# Design review of an antibody Fv against FlhD

The target is the flagellar transcriptional regulator FlhD from Paraburkholderia.

Target sequence: MSNDEDLLDEISDWNRTYLRLAQRLILEDRRNGTSIFGFSDEMTTLIGELTPSQIDALATSVELVCQLHTGPASIFASILH

Starting Fv: VH: QVQLQESGAEVMKPGASVKISCKATGYTFTAYFMEWVKQRPGHGLEWIGEIFNVLSLTYYNEKFKGKATFTADTSSNTAYMQLSSLTSEDSAVYYCARMSYKKDYWGQGTTLTVSS VL: DIELTQSPATLSVTPGDSVSLSCRASQSIINDLHWYQQKSHESPRLLIKYTNQLQSGIPSRFSGSGSGTDFTLSINSVETEDFGMYFCQQELTMPYTFGGGTKLEIK

In silico complex, binder last:
């Protein structure tokens, strides 16, 4: 396998894990969208409604779909000050 | 190469507990969910549940709540499933698997026999 | 829980025959239907994801079709290595569920 193919597969796998984890936690408690992931209310709704095939489609993008959580409760806010 | 290596076959008495291990190699253990599946002759395949290894977040099929408990040891890249209060209905082959990704990987299966 | 019903329970065929295996869901699973092969004393092997997406390394004689509640795995010109068990699976909603299986055996 080429290094480029392996890297794209790893990005896809990470995106899928991220979206699955986010969805699982949001469906348990909607407030997890904001508190754990820093999502807006609209994004929280969107993530909670994704089907597995929609998650796969998003996961195969050429870039990471995750983002750093920089909300008020985030560890980054704590470290920067 | 991705491999899931399960612990060896077990013969147990009713009422006992058993812990099945699944050692992962060839991929980043902490970046994936791990699934557990039961297979009995005549009953097909049953999904037991899953764990997100790095956070030890677990999701169980309601049928197996109280029967199965998942854990993970990130220092050894090993997932575990404990089965408690064993009965003959727990006699089966148990698989760990990394499903729902571009490629699926399955352990070789652990045969559990519960006999009096 | 979503029940998957596979039929027939057993198919007896001669190598070279073409076959179709059925999987029926108790409610719509859209296209969330995957097919696995399991040979004697082996772990399951993924053949097809999402109804019709053939997995890397799987021979093109395998194909899938269907939607909603009715799904089919087709094998064009069965080869001797194809004999074994075939399971369908859904992952649309938890708990994930499998069909009871179809045994493909030599006549």
């Amino acid at each position: 396998m080429s290094n480029d193919e392996d890297l794209l597969d790893e990005i896809s796998d990470w995106n899928r894990t991220y979206l699955r984890l986010a969805q699982r936690l949001i469906l348990e408690d909607r407030r997890n969208g904001t508190s754990i992931f820093g999502f807006s209310d609209e994004m929280t709704t969107l993530i909670g409604e994704l089907t597995p095939s929609q998650i796969d489609a998003l996961a195969t993008s050429v870039e990471l779909v995750c983002q750093l959580h920089t909300g008020p409760a985030s560890i980054f806010a704590s470290i920067l000050h | 190469q991705v491999q899931l290596q399960e612990s060896g076959a077990e013969v147990m008495k009713p009422g006992a507990s058993v812990k099945i291990s699944c050692k992962a190699t060839g991929y980043t253990f902490t970046a994936y969910f791990m699934e557990w599946v039961k297979q009995r002759p005549g009953h097909g395949l049953e999904w037991i549940g899953e764990i997100f290894n790095v956070l030890s977040l677990t999701y169980y099929n309601e049928k197996f709540k109280g029967k199965a408990t998942f854990t993970a040891d990130t220092s050894s890249n090993t997932a575990y499933m404990q089965l408690s209060s064993l009965t003959s209905e727990d006699s089966a082959v148990y698989y760990c698997a990394r499903m729902s990704y571009k490629k699926d990987y399955w352990g070789q299966g652990t045969t559990l026999t519960v006999s009096s | 829980d979503i029940e998957l019903t596979q039929s027939p329970a057993t198919l007896s065929v001669t190598p070279g025959d073409s076959v179709s295996l059925s999987c029926r869901a108790s409610q719509s699973i859209i296209n969330d239907l995957h097919w696995y092969q399991q040979k004697s004393h082996e772990s399951p092997r993924l053949l097809i994801k999402y109804t019709n997406q053939l997995q890397s390394g799987i021979p093109s004689r395998f194909s899938g079709s269907g939607s909603g509640t009715d799904f089919t795995l087709s094998i064009n010109s069965v080869e001797t290595e194809d004999f074994g068990m075939y399971f369908c699976q859904q992952e649309l909603t938890m708990p994930y569920t499998f069909g009871g299986g179809t045994k493909l055996e030599i006549k």

The structures and binding outcomes described here are all computed predictions, and none is measured.

## CDR-L3 and the heavy-chain loops

Round 1 tries L:E91D, where the CDR-L3 glutamate only grazes target P52 (H: and L: mark the binder's heavy and light chains, each numbered sequentially). The variant's predicted binding is weaker than that of the reference, meaning the best design so far, here the starting Fv. Aspartate also grazes P52, but H:Y101 leaves target D13, R16 and T17 for T60, and L:D32 meets P52. The local contacts do not explain this rearrangement.

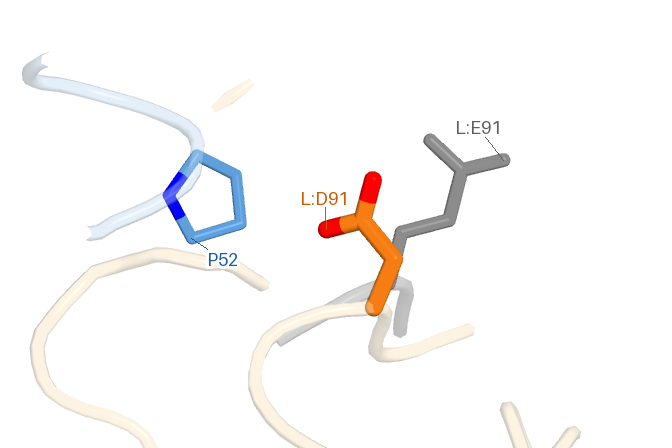
L:E91D beside target P52, with the old side chain in gray, the new one in orange and the target in blue. Throughout, dashed lines are the polar contacts of just the one model drawn; the discussion ignores those that don't recur across predictions.

Round 2 combines H:Y32K+H:E35R+H:Y59I. In the reference, H:Y32 rests against target D13 and hydrogen-bonds to it, H:E35 forms a salt bridge with target R20, and H:Y59 lies against target R24 and E28. The prediction for the trio is that binding is sharply down. No reliable bound arrangement emerges. Arginine facing R20 could be repulsive, and both aromatic rings are gone, but the blame cannot be assigned to any one substitution.

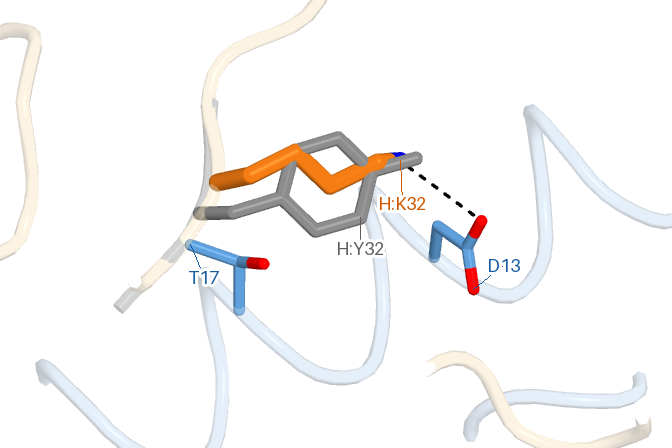
H:Y32K with target D13 and T17.

Round 3 makes H:Y101D in CDR-H3, where the tyrosine touches target D13 and R16 and hydrogen-bonds to T17. With aspartate installed, the Fv is expected to be a far inferior binder. Its placement is uncertain. A short carboxylate probably cannot cover the same surface, and it may be repelled by D13.

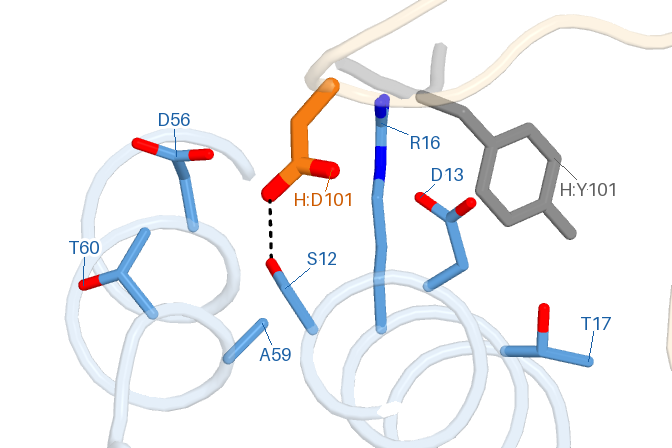
H:Y101D among target residues including D13, R16 and T17.

Round 4 tests H:L55R, replacing a CDR-H2 leucine that sits against target L21. This variant's modelled binding is much weaker than the reference's. There is no dependable structure to inspect, but a long, charged side chain is plausibly a poor substitute in a nonpolar contact between leucines.

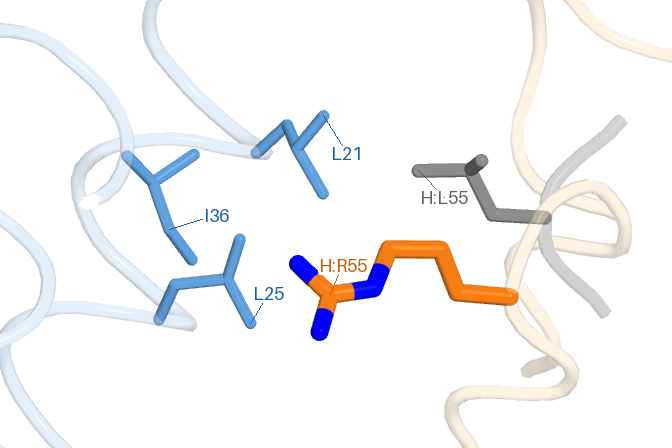
H:L55R with target L21, L25 and I36.

Round 5 tries H:Y101S, again replacing the tyrosine that spans target D13, R16 and T17. The computed call is a steep drop in binding, and the complex is not confidently defined. Serine is neutral and has a hydroxyl, so charge alone is unlikely to explain round 3. The ring's bulk and reach seem to matter.

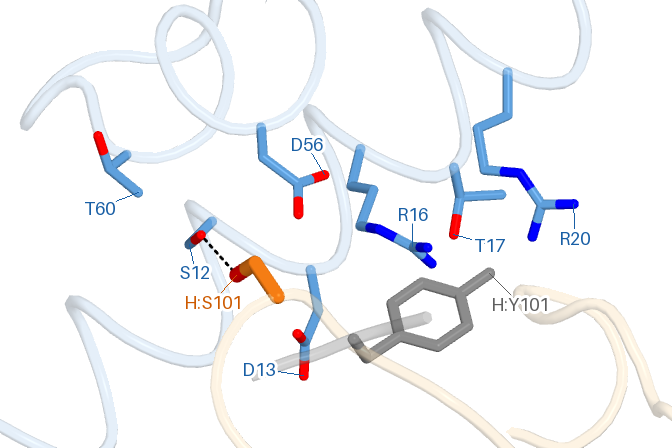
H:Y101S with nearby target residues including D13, R16, T17 and R20.

Round 6 introduces H:Y32H in CDR-H1, whose tyrosine both touches and hydrogen-bonds to target D13. With histidine in place, the Fv is predicted to be a much poorer binder. Its contacts cannot be read reliably. Although histidine is aromatic and can form hydrogen bonds, it may be too short to reach D13 as the tyrosine hydroxyl does.

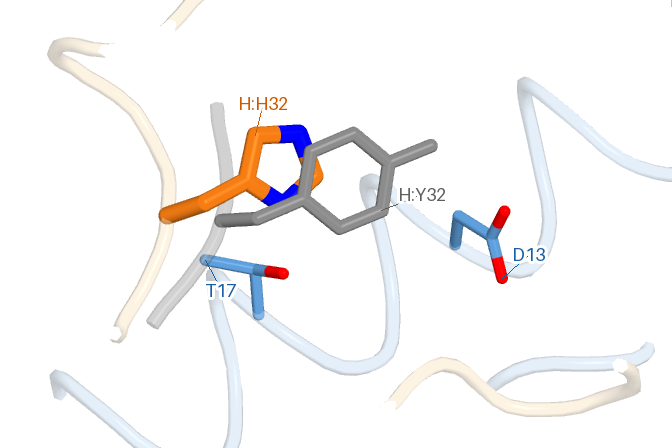
H:Y32H with target D13 and T17.

Round 7 makes L:Y96W at a CDR-L3 tyrosine that hydrogen-bonds to target R24. The variant's predicted binding is weaker than that of the reference, which is still the starting Fv. The bound geometry is unclear, but tryptophan is bulkier and has no oxygen to accept a hydrogen bond from arginine, and either difference could matter.

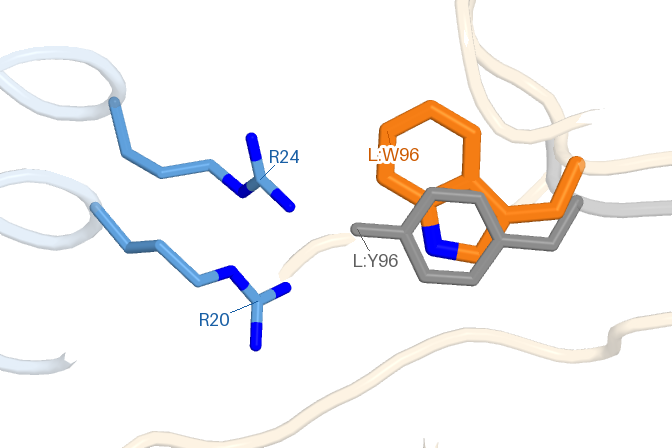
L:Y96W with target R20 and R24.

## CDR-H3 along the target helix from D9 to R20

Round 8 tests H:S100Y, where the serine hydrogen-bonds through its backbone to target R16. The prediction is that binding is up, and the variant becomes the reference. The tyrosine lies against target R20, and the R16 bond is no longer seen. L:N31 gains a hydrogen bond to target S53, while L:D32 engages target P52 and the S53 backbone. The benefit may come from laying a broad ring against arginine, from the closer light chain, or from both.

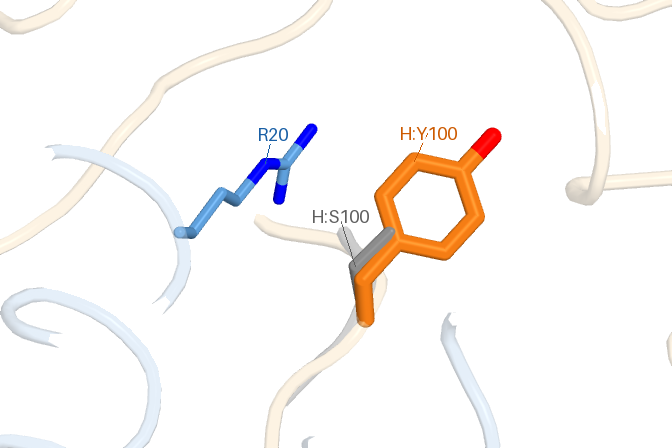
H:S100Y with target R20.

Round 9 tries H:Y101F at the tyrosine that contacts target D13, R16 and T17 and hydrogen-bonds to T17. With phenylalanine installed, the Fv is expected to be an inferior binder. The ring keeps R16 but shifts to target D56 and T60. H:Y100 trades target R20 for D13, and H:K102 loses target D9 and D13, although H:F33 gains target T17 and R24. Since only a hydroxyl is removed, that group probably holds the ring by T17 and helps position the loop.

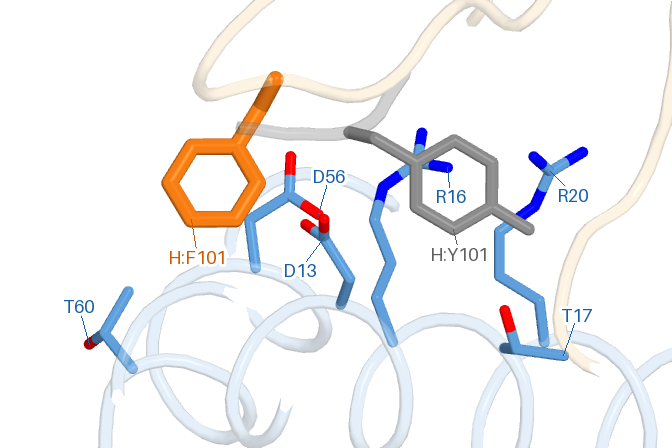
H:Y101F with target D13, R16, T17, R20, D56 and T60.

Round 10 combines H:E35W+H:Y59R+H:Y101K. The original residues respectively pair with target R20, cover target R24 and E28 with a hydrogen bond to E28, and span target D13, R16 and T17. This variant's computed binding is far weaker than the reference's, and it has no trustworthy placement. The loss resembles that of the other nonaromatic replacements of H:Y101, but the three effects cannot be separated.

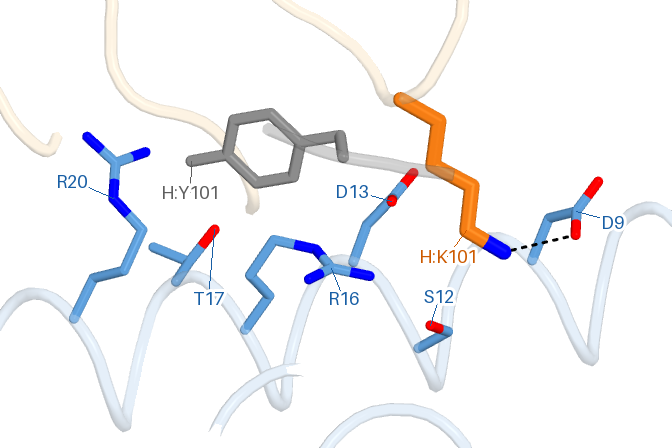
H:Y101K among target residues including D9, D13, R16 and T17.

Round 11 makes H:K102H. The lysine touches target D9, and its backbone hydrogen-bonds to target D13. The modelled call is a rise in binding, so H:K102H joins H:S100Y in the reference. Histidine preserves those contacts and also settles against D13 with an added hydrogen bond, which suggests that a compact polar ring fits here better than a flexible cation. Target R20 also changes partners, from H:F33 and H:E35 to L:E91 and L:Y96. H:F33 picks up target R24, and L:Y50 loses its bond to the target P52 backbone.

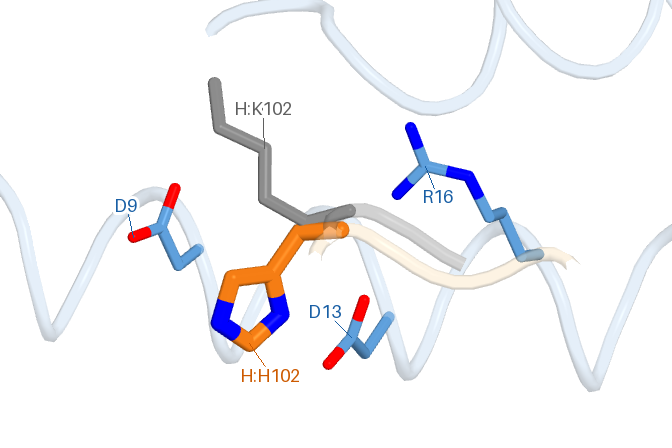
H:K102H with target D9, D13 and R16.

Round 12 tests H:H102P, replacing the histidine that meets target D9 and bonds to D13 through both backbone and side chain. With proline there, the Fv is predicted to be a far worse binder. No convincing complex is obtained. Proline has no backbone NH or side-chain donor to offer D13, and its rigidity may also distort the loop.

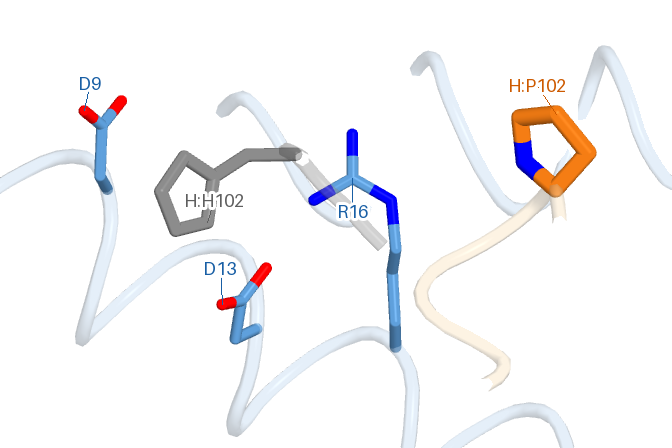
H:H102P laid onto the earlier design's pose, with target D9, D13 and R16.

Round 13 tries H:Y101N, with the tyrosine still against target D13 and R16 and bonded to T17. The variant's expected binding is much weaker than the reference's, and its position is unresolved. As with serine and aspartate, a polar group on a short side chain appears unable to stand in for the ring.

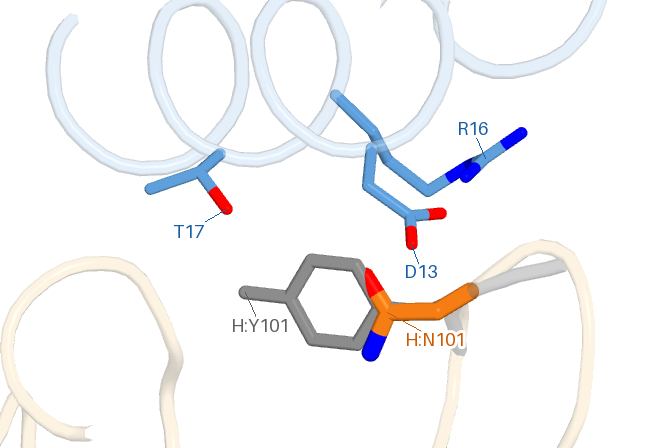
H:Y101N with target D13, R16 and T17.

## The flanks at target T51 to S53 and R24 to E28

Round 14 introduces L:D32W in CDR-L1, where aspartate touches target P52 and hydrogen-bonds to the backbone and side chain of S53. The prediction is that binding is far down. Tryptophan lies against target T51 and P52 and keeps the S53 side-chain bond, but not the backbone one. L:L92 loses target T51, H:F33 loses target R24, and L:Y96 loses its bond to target R20. S53 sits at the start of a helix, where exposed backbone NH groups favor an acceptor, so a bulky indole is probably a poor replacement for a carboxylate.

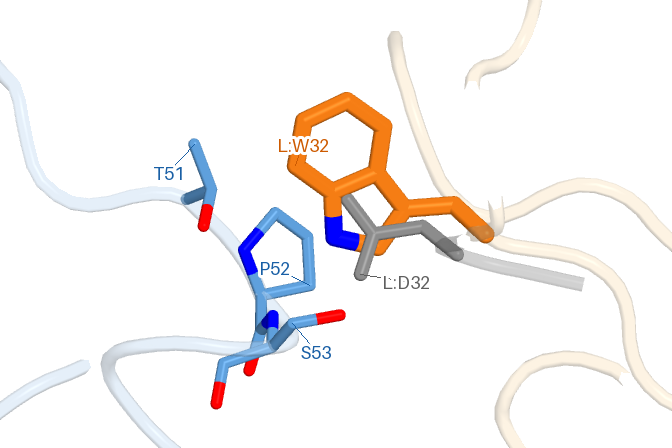
L:D32W with target T51, P52 and S53.

Round 15 makes H:Y59N in CDR-H2, where tyrosine rests on target R24 and E28 and hydrogen-bonds to E28. With asparagine installed, the Fv is modelled as a greatly inferior binder. The new contacts are uncertain, but asparagine likely lacks both the surface to cover R24 and the length to reach E28.

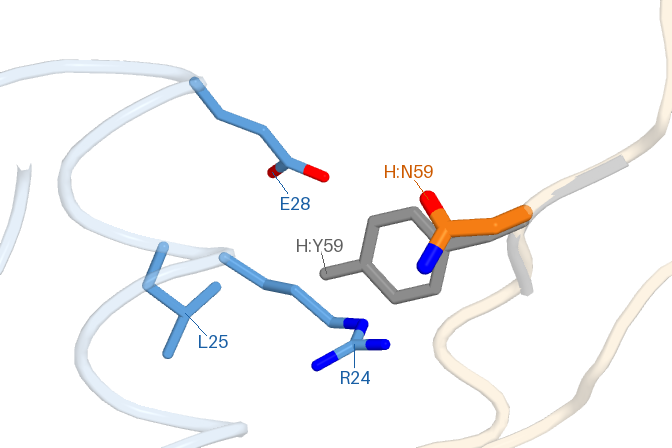
H:Y59N laid onto the earlier design's pose, with target R24, L25 and E28.

Round 16 revisits L:E91D, now that the glutamate forms a salt bridge with target R20 and sits against P52. This variant's predicted binding is about on par with that of the reference, which stays unchanged. Aspartate keeps P52 but loses the bridge, and L:Y96 also lets go of R20. New contacts from H:F33 to R20 and from L:Y50 to the P52 backbone may compensate. The contrast with round 1 suggests that a substitution's cost depends on the design around it.

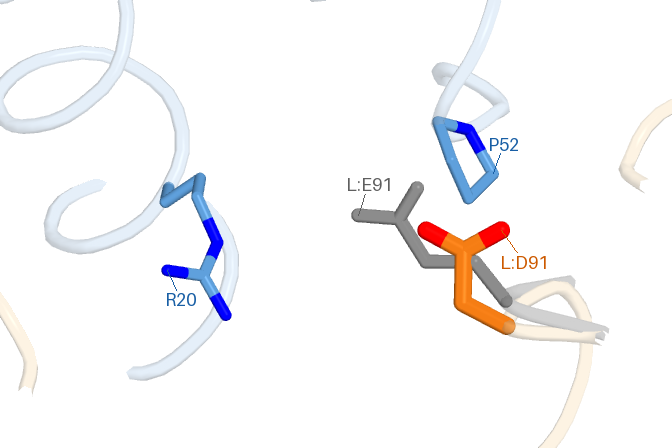
L:E91D with target R20 and P52.

Round 17 combines L:D32E+L:T93R+L:M94L. In the reference, L:D32 engages target P52 and S53, L:T93 has no consistent target contact, and L:M94 leans on target R24. The computed call is that binding is up, and all three substitutions enter the reference. L:E32 retains the aspartate's contacts, fits against S53 and adds a hydrogen bond to target T51. L:R93 finds no regular partner, and L:L94 only brushes R24.

Elsewhere, target R20 returns from L:E91 to H:F33 and H:E35, and L:Y50 regains the P52 backbone, while H:F33 loses R24 and L:L92 loses T51. The longer reach of the L:E32 carboxylate is a plausible source of the gain, but no variant tests it alone.

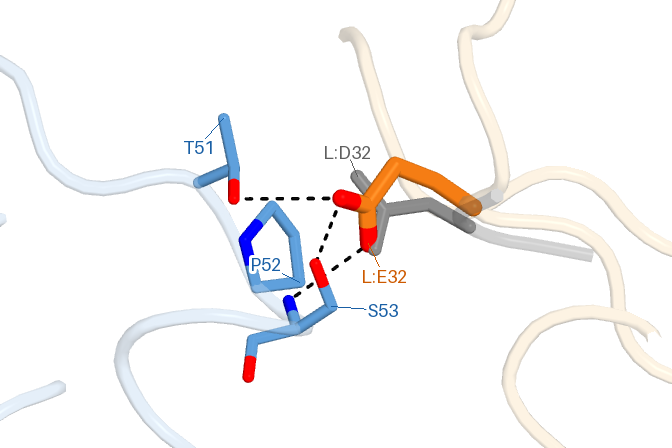
L:D32E with target T51, P52 and S53.

## The interface as a whole

The best design carries H:S100Y+H:K102H+L:D32E+L:T93R+L:M94L. It is predicted to bind far more strongly than the starting Fv, and its interface is modelled with confidence.

Final Fv: VH: QVQLQESGAEVMKPGASVKISCKATGYTFTAYFMEWVKQRPGHGLEWIGEIFNVLSLTYYNEKFKGKATFTADTSSNTAYMQLSSLTSEDSAVYYCARMYYHKDYWGQGTTLTVSS VL: DIELTQSPATLSVTPGDSVSLSCRASQSIINELHWYQQKSHESPRLLIKYTNQLQSGIPSRFSGSGSGTDFTLSINSVETEDFGMYFCQQELRLPYTFGGGTKLEIK

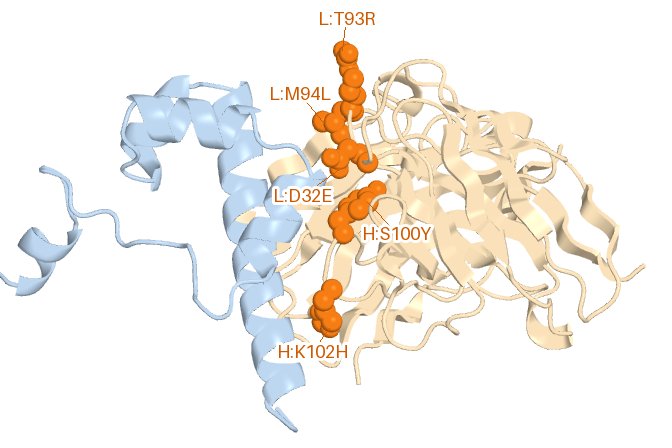
The final complex, with the target in pale blue, the binder in pale orange and the side chains that differ from the start as orange spheres.

Along the target helix from D9 to E28, the predictions favor aromatic side chains, especially those that also form hydrogen bonds. H:Y101 is the best-supported case: removing its hydroxyl is costly, and replacing its ring is much more so. H:Y32 and H:H102 suit target D13, H:Y100 suits target R20, and H:Y59 and L:Y96 suit the patch around target R24. Target L21 appears to prefer nonpolar neighbors such as H:L55, which sits alongside H:F33 and H:F52. Salt bridges link H:R98 to target D13, H:E35 to target R20, and H:E50 to target R20 and R24, though none of these positions is tested alone.

At target T51 to S53, the predictions favor a carboxylate at L:32, with glutamate in the best design. L:N31 and L:Y50 support this patch, and L:K49 pairs with nearby target D56. The changes predicted to weaken binding most, and so the ones to avoid, are short polar replacements for the tyrosines at H:32, H:59 and H:101, arginine at H:55, proline at H:102 and tryptophan at L:32.